# Mutating a minibinder against a ribonuclease P protein

The target is the ribonuclease P protein component from a Clostridiales bacterium.

Target sequence: MGGWGRALQRQYRLGPDRQFRYVYRRGCRVSGKDITLLYVRSRQKRVGFSVSKKVGGAVVRNRTKRLLREVFRPRMADLPNGLYVVIARPGLPSQTFLQLSQNVDGLLQKLIRTQSAEPRRDQGSRNP

Starting minibinder: SEEELKKIHKELFKEGKKKIEKIVKEIDDVDEIKAEADKVRAEYRRKARKAGFGIERLFNLSPKLLMVLEMLIEEKLQ

Here is the predicted structure of the unmutated complex.
């Protein structure tokens, strides 16, 4: 992982619990192997990671969150503005880094196609 | 036009892939490779936007370059 990623990760960090709940409530859902992505249009660009206790114990969950951060960090600059919640499902720890990267890219491509086709319904909405 | 945008996309990807291959070949430190590759990808986002690429086309270019980088780094570490 690049040494410069900490500053970029901080600026992309999804904020308080209110933002997580907002995305859970309003988000467009896209699912893939062992991962679900929720997305809401916003002027901000932030990502949060949710790792269920069903994924494993604390060590496994912390490693899973770190792996997801490493996969998402180089991709954040390319993503459309918005609030993202990445939900890790059981089974994700069994994936290799390259497998997870490929699955995440497919998931993001699916999201972008969906957003290109959707009518603009949240124009002017404010984030929580 | 769509045909002109396809040609520009192809050239930007070809150029970016070539630069990433050179970076991975010439630099041993993985953190340094990632930092240099980030610069290459930032340059291509800028060039693509100037050429008129929308978000969808821009996103298609950048993940392909990133996957090339990730595969080359893994090969180097073997």
């Amino acid at each position: 992982m690049g040494g410069w990623g900490r500053a970029l990760q901080r600026q992309y960090r999804l904020g308080p619990d209110r933002q997580f709940r907002y995305v859970y409530r309003r988000g467009c859902r896209v699912s893939g192997k062992d991962i679900t992505l929720l997305y809401v249009r916003s002027r901000q660009k932030r990502v949060g990671f949710s790792v269920s206790k069903k994924v494993g114990g604390a060590v496994v969950r912390n490693r899973t969150k770190r792996l997801l951060r490493e996969v998402f960090r180089p991709r954040m600059a390319d993503l459309p503005n918005g609030l993202y919640v990445v939900i890790a499902r059981p089974g994700l720890p069994s994936q290799t880094f390259l497998q997870l990267s490929q699955n995440v890219d497919g998931l993001l491509q699916k999201l972008i196609r969906t957003q290109s086709a959707e009518p603009r319904r949240d124009q002017g909405s404010r984030n929580p | 036009s769509e045909e002109e945008l396809k040609k520009i996309h192809k050239e930007l990807f070809k150029e970016g892939k070539k630069k990433i291959e050179k970076i991975v070949k010439e630099i041993d430190d993985v953190d340094e490779i990632k930092a240099e590759a980030d610069k290459v990808r930032a340059e291509y986002r800028r060039k693509a936007r100037k050429a008129g690429f929308g978000i969808e086309r821009l996103f298609n270019l950048s993940p392909k370059l990133l996957m090339v980088l990730e595969m080359l780094i893994e090969e180097k570490l073997q």

All structures and changes in binding described here are computed predictions, not measurements.

## Trial 1: S1G

Is the S1G variant better, worse or the same as the starting design at binding the target?

Result: About the same, by prediction.

Binder residue 1 sits in a loop at the tip of the chain, and neither serine nor glycine keeps a contact with the target there. The starting design remains the current lead.

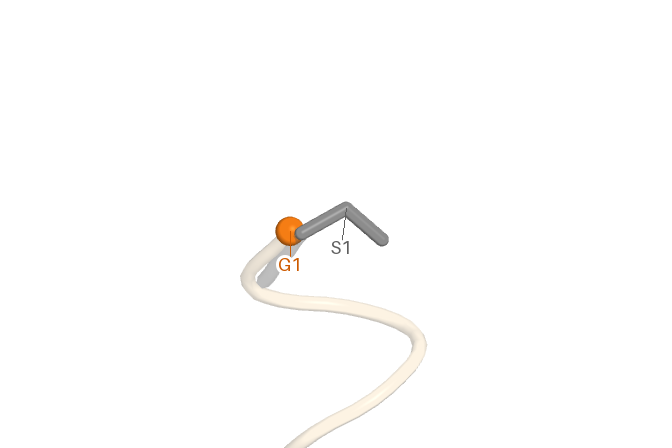
S1G, with the old side chain in gray and the new in orange; target residues, blue in close-ups, are too distant to appear here. These views use one predicted model apiece and draw its polar contacts as dashes; the text goes by what most predictions agree on, which may be fewer bonds.

## Trial 2: D38E

What would you expect if D38E were applied to the binder?

Result: Expect roughly unchanged binding.

D38, in the binder's second helix, forms a salt bridge with target R73. Glutamate keeps the charge but is one carbon longer, and the bridge disappears, while binder E56 gains a hydrogen bond to target S116. Either the bridge matters little or the new bond offsets its loss. D38 stays.

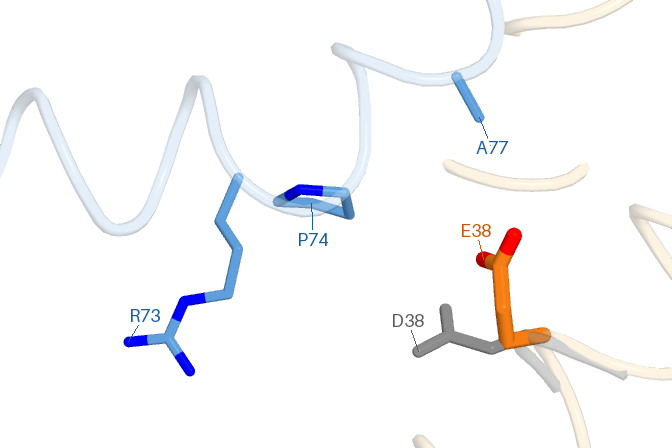
D38E beside target R73, P74 and A77.

## Trial 3: R41H

Is it true that R41H would leave binding unaffected?

Result: No, binding is predicted to drop.

From helix 2, binder R41 forms a hydrogen bond to the backbone of target P74 and a salt bridge with target D78. Histidine is shorter and mostly neutral, so it probably cannot do both jobs. The variant cannot be placed reliably on the target, and it is set aside.

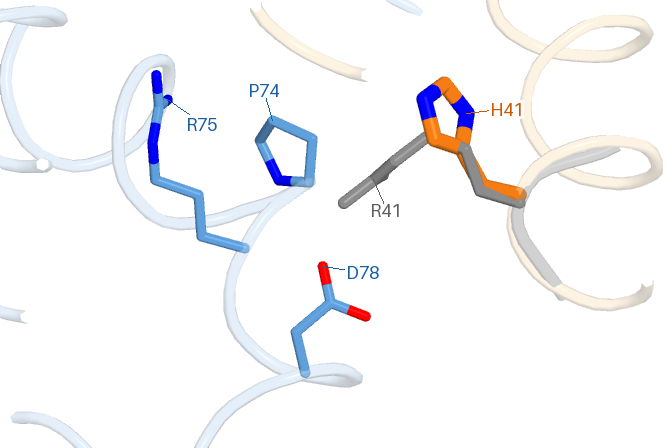
R41H overlaid on the earlier design's pose, with target P74, R75 and D78.

## Trial 4: R41V

Does R41V make the binder better, worse or the same as the current lead?

Result: Worse, according to the prediction.

Valine's short, nonpolar side chain can neither donate a hydrogen bond to target P74 nor pair with target D78, and again the binding position is uncertain. Together, the two substitutions suggest that this site needs arginine's reach and charge. R41 stays.

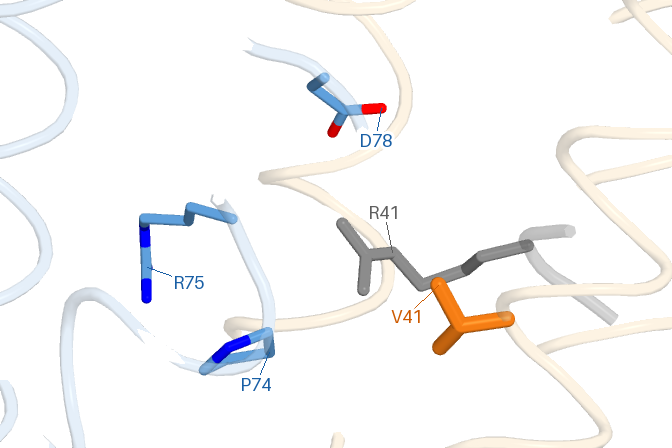
R41V near target P74, R75 and D78.

## Trial 5: R45Y

What should we expect from putting R45Y into the binder?

Result: Expect much weaker binding.

Binder R45, one helical turn beyond R41, rests against target D78 and forms a salt bridge with it. With tyrosine, no dependable arrangement of the complex emerges. The lost charge or the bulky ring could be responsible, and this trial cannot separate them. The mutation is dropped.

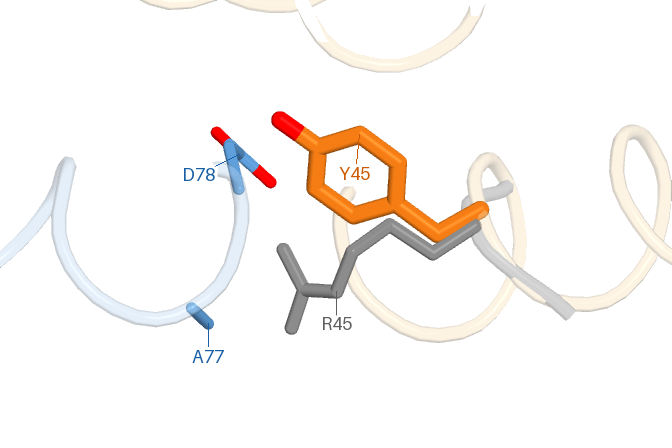
R45Y overlaid on the earlier design's pose, with target A77 and D78.

## Trial 6: Y44M

Would binding be unaffected by Y44M?

Result: No, predicted binding rises by a large margin.

Neither tyrosine nor methionine at this helix 2 position holds a contact with the target. The changes appear in binder helix 3: I55 now lies against target I112, N60 hydrogen bonds to target Q109, and P63 meets target D78. Flexible methionine may let the binder's helices settle together differently, improving the fit indirectly. The Y44M variant becomes the current lead.

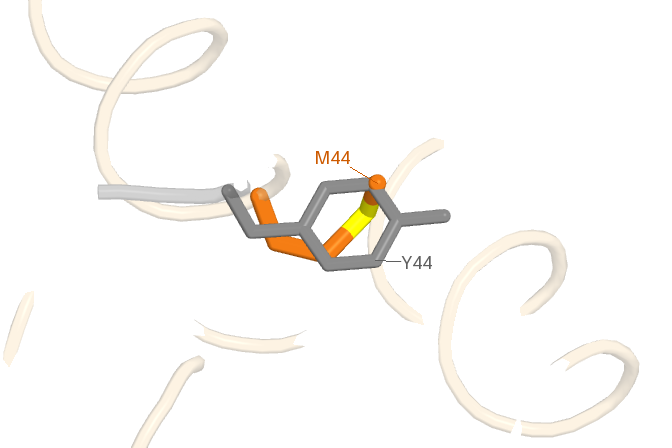
Y44M, with no target residue near enough to draw.

## Trial 7: L66W

Is L66W better, worse or the same next to the current lead?

Result: Worse, as modelled.

Binder L66, in helix 3, nestles against target P74 and R75. Tryptophan keeps P74 and reaches target W4, but gives up R75. The large ring seems to suit this spot less well than compact leucine, even with an aromatic partner to touch. L66 is kept.

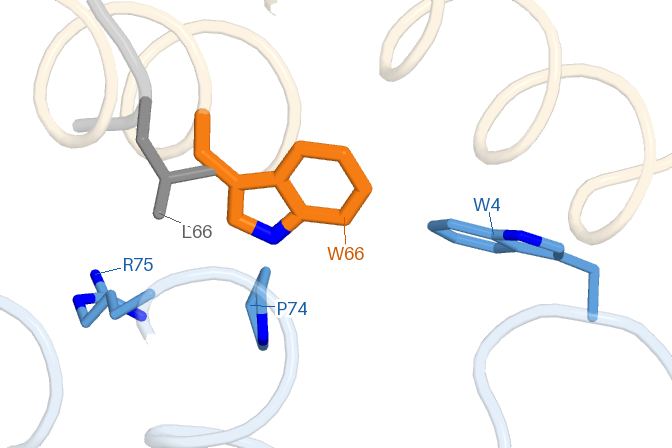
L66W among target W4, P74 and R75.

## Trial 8: H9F

What would you expect H9F to do?

Result: Expect weaker binding.

Position 9 is in binder helix 1, where neither histidine nor phenylalanine has a lasting contact with the target. The contacts do not explain the result, though an effect on the binder's own fold is possible. H9 stays.

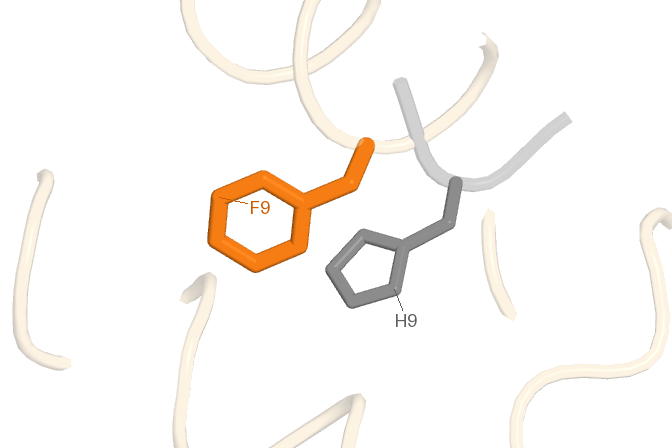
H9F, too far from the target for any of its residues to appear.

## Trial 9: S62Y

Is it true that S62Y makes no difference to binding?

Result: No, predicted binding falls sharply.

Binder S62, in helix 3, hydrogen bonds to target D78. Tyrosine presses against D78 without forming that bond, and binder P63 loses its own contact with the aspartate. Both side chains have a hydroxyl, but tyrosine probably carries it too far out and crowds the site. Serine is retained.

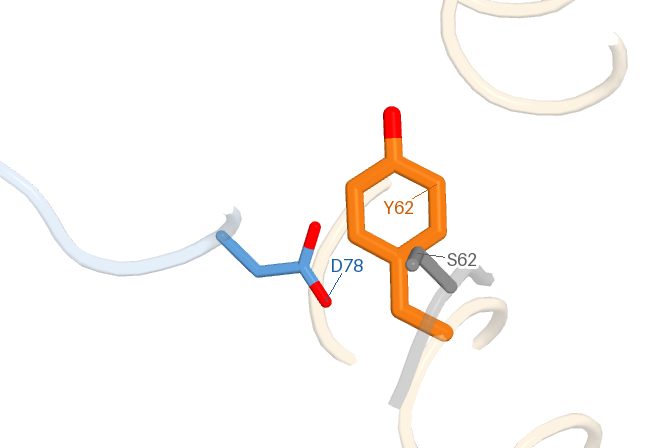
S62Y next to target D78.

## Trial 10: K34E

Does K34E come out better, worse or the same as the current lead?

Result: Far worse, by prediction.

Binder K34, in helix 2, has no stable partner on the target, yet the glutamate variant cannot be positioned with confidence. No lost contact accounts for this. Reversing the charge might disturb the binder's own electrostatics or repel acidic target residues. K34 stays.

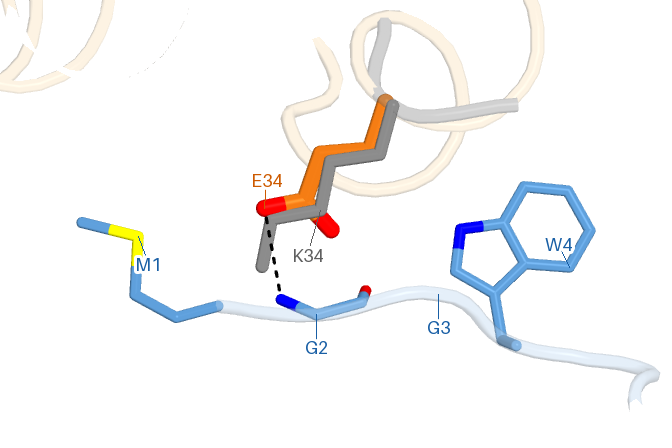
K34E near target M1, G2, G3 and W4.

## Trial 11: K64Q

What would you expect if the binder carried K64Q?

Result: Expect binding to weaken.

Binder K64, in helix 3, only grazes target Q109, and glutamine holds no contact. Elsewhere, binder P63 shifts from target D78 to D105, and binder E56 comes to rest against target R113. Removing the charge may nudge the helix into a less favorable position. The mutation is not kept.

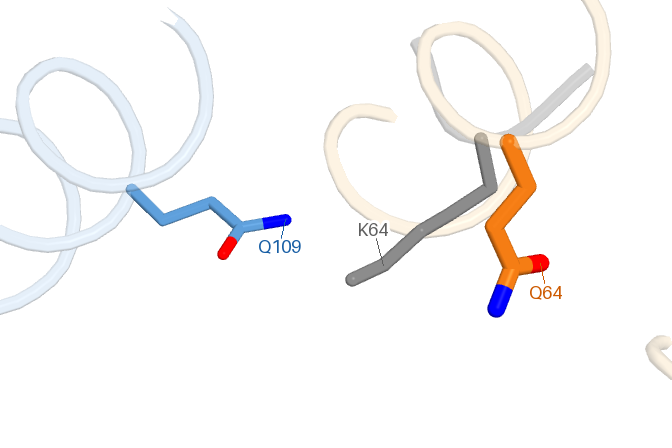
K64Q beside target Q109.

## Trial 12: P63S

Would P63S leave binding as it is?

Result: No, binding is predicted to rise.

Binder P63 sits against target D78, whereas serine only brushes target D78 and D105, so added contact does not explain the gain. The backbone may: proline lacks the amide hydrogen used in helical hydrogen bonding, and replacing it could relax helix 3. P63S joins Y44M in the current lead.

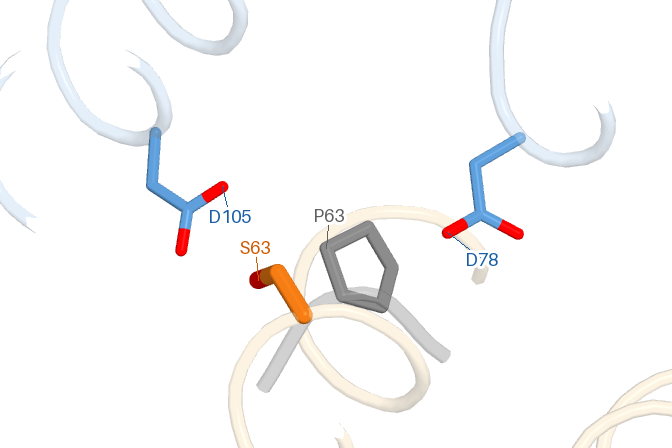
P63S with target D78 and D105.

## Trial 13: S63R

Is S63R better, worse or the same compared with the current lead?

Result: About the same, as computed.

Arginine turns serine's light touch on target D105 into firmer packing, and binder K34 gains a salt bridge with the target's E70. Neither brings a clear benefit, which fits the idea that removing proline is what matters at position 63. S63 stays.

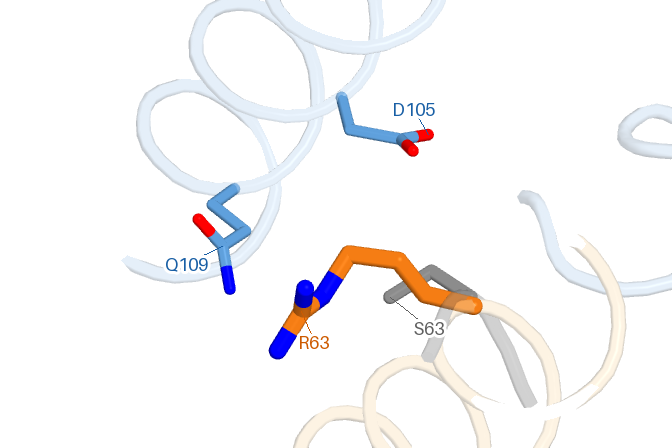
S63R near target D105 and Q109.

## Trial 14: K34M

What should we expect from K34M?

Result: Expect little change in binding.

In the current lead, binder K34 just skims target W4. Methionine settles against target W4 and P74, binder D31 gains packing and a salt bridge with target R6, and binder E70 meets W4. These additions, mostly near the target's N-terminus, seem to bring little net benefit. The mutation is not carried forward.

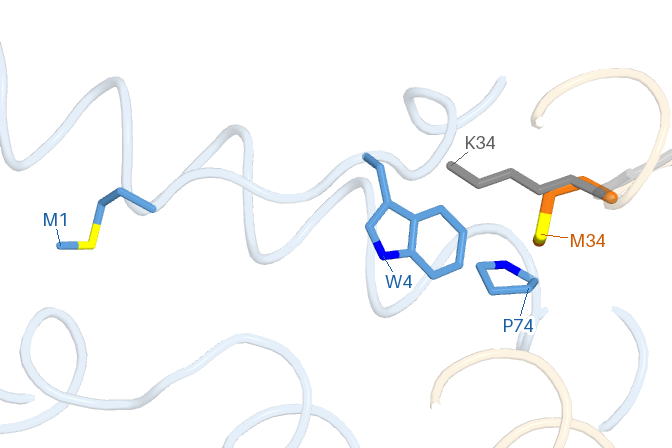
K34M beside target M1, W4 and P74.

## Trial 15: K34S

Is it true that K34S would leave binding unaffected?

Result: Yes, predicted binding is essentially unaffected.

Serine trades a faint contact with target W4 for a faint one with target R6. Since both methionine and serine are tolerated, the earlier glutamate penalty more likely comes from adding negative charge than from losing lysine, although that trial precedes P63S. K34 remains.

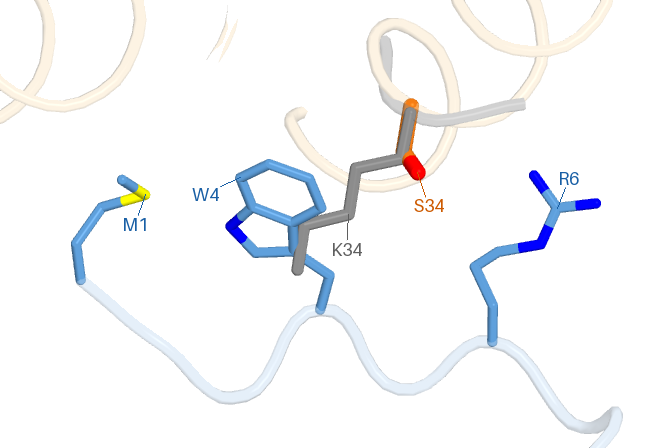
K34S with target M1, W4 and R6.

## Trial 16: N60S

Does N60S leave the binder better, worse or the same?

Result: Much the same, by prediction.

Binder N60, in helix 3, hydrogen bonds to target Q109, and the shorter serine loses that contact. Water may satisfy these polar groups nearly as well. The bond first appears with Y44M, so it is unlikely to be the main source of that gain. N60 stays.

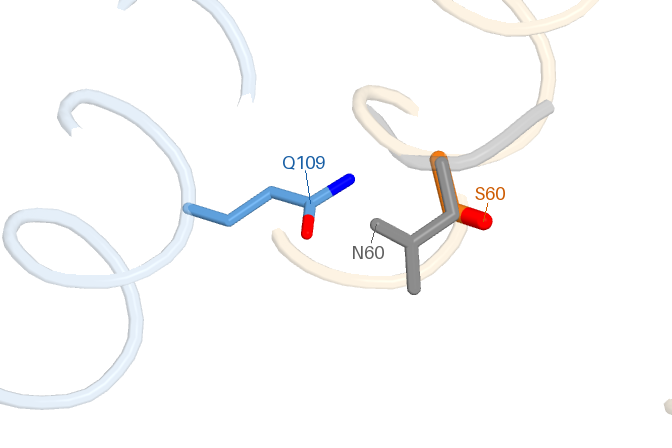
N60S next to target Q109.

## Trial 17: R45I

What would you expect if R45I were applied to the current lead?

Result: Expect roughly unchanged binding.

Isoleucine gives up the salt bridge with target D78 and finds no other partner, while binder S63 settles against target D105. The bridge therefore looks dispensable here. The R45Y penalty may owe more to the ring than to the lost charge, though that variant also lacks Y44M and P63S. R45 is kept.

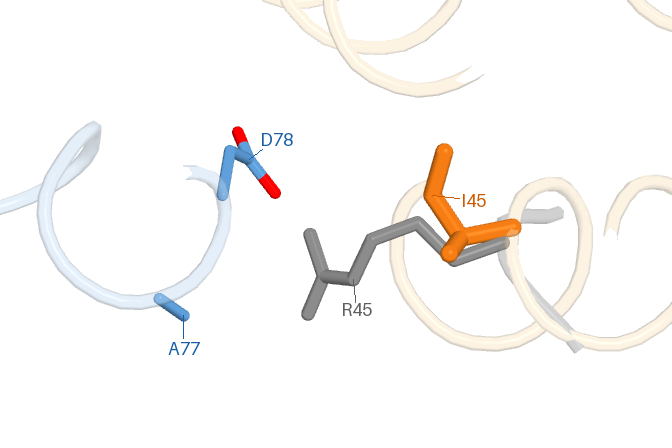
R45I near target A77 and D78.

## Trial 18: A35M

Would binding be unaffected by A35M?

Result: Yes, the prediction is essentially unchanged.

Binder A35, in helix 2, touches target W4 in the starting design but has no persistent contact in the current lead. Methionine establishes none despite its length, and alanine stays.

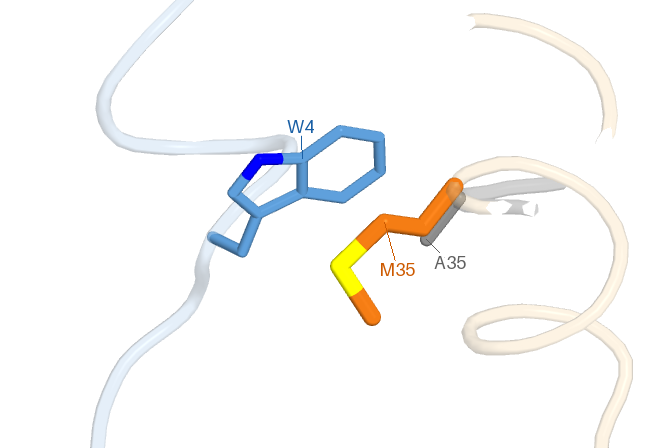
A35M beside target W4.

## The final design: Y44M and P63S

The best design overall comes from trial 12 and carries Y44M and P63S. It is predicted to bind far better than the start, and its interface is modelled with confidence.

Final sequence: SEEELKKIHKELFKEGKKKIEKIVKEIDDVDEIKAEADKVRAEMRRKARKAGFGIERLFNLSSKLLMVLEMLIEEKLQ

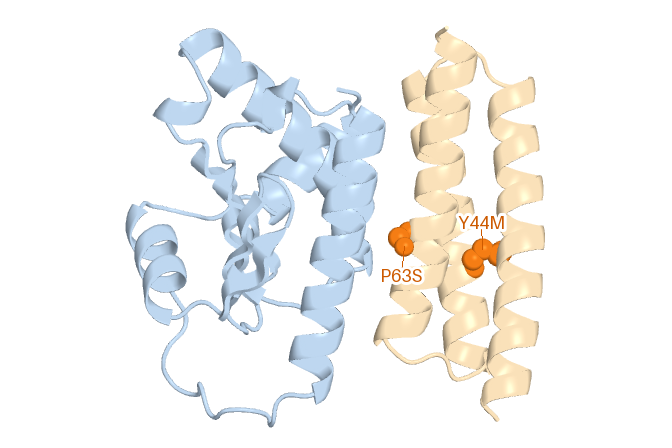
The whole final complex, with the target in pale blue, the binder in pale orange and the side chains changed by Y44M and P63S as orange spheres.

## What this target wants from a binder

The predictions favor precise polar partners for target D78. Binder R41 supplies a long, positive side chain that also reaches the backbone of target P74, and binder S62 supplies a small hydrogen bond donor. Binder R45 pairs with D78 too, but isoleucine can replace it in the final design.

Helix 3 provides the hydrophobic packing. Binder L66 lies against target P74 and R75, where leucine is favored over tryptophan. Binder F59 covers target D78, L108, Q109 and I112, and binder I55 meets target P80 and I112. Binder M67 contacts target S101 and Q102, while binder M71 and E74 rest on target L98. Acidic side chains answer the target's arginines, with binder E56 paired to R113 and binder E70 to R75. Apart from L66, these positions are not mutated, so their importance is inferred from the structure alone.

The predictions also favor methionine at binder position 44 and serine or arginine over proline at 63, probably for their effects on the binder's shape. They disfavor histidine or valine at 41, glutamate at 34, glutamine at 64, and the aromatic replacements tried at 9, 45, 62 and 66.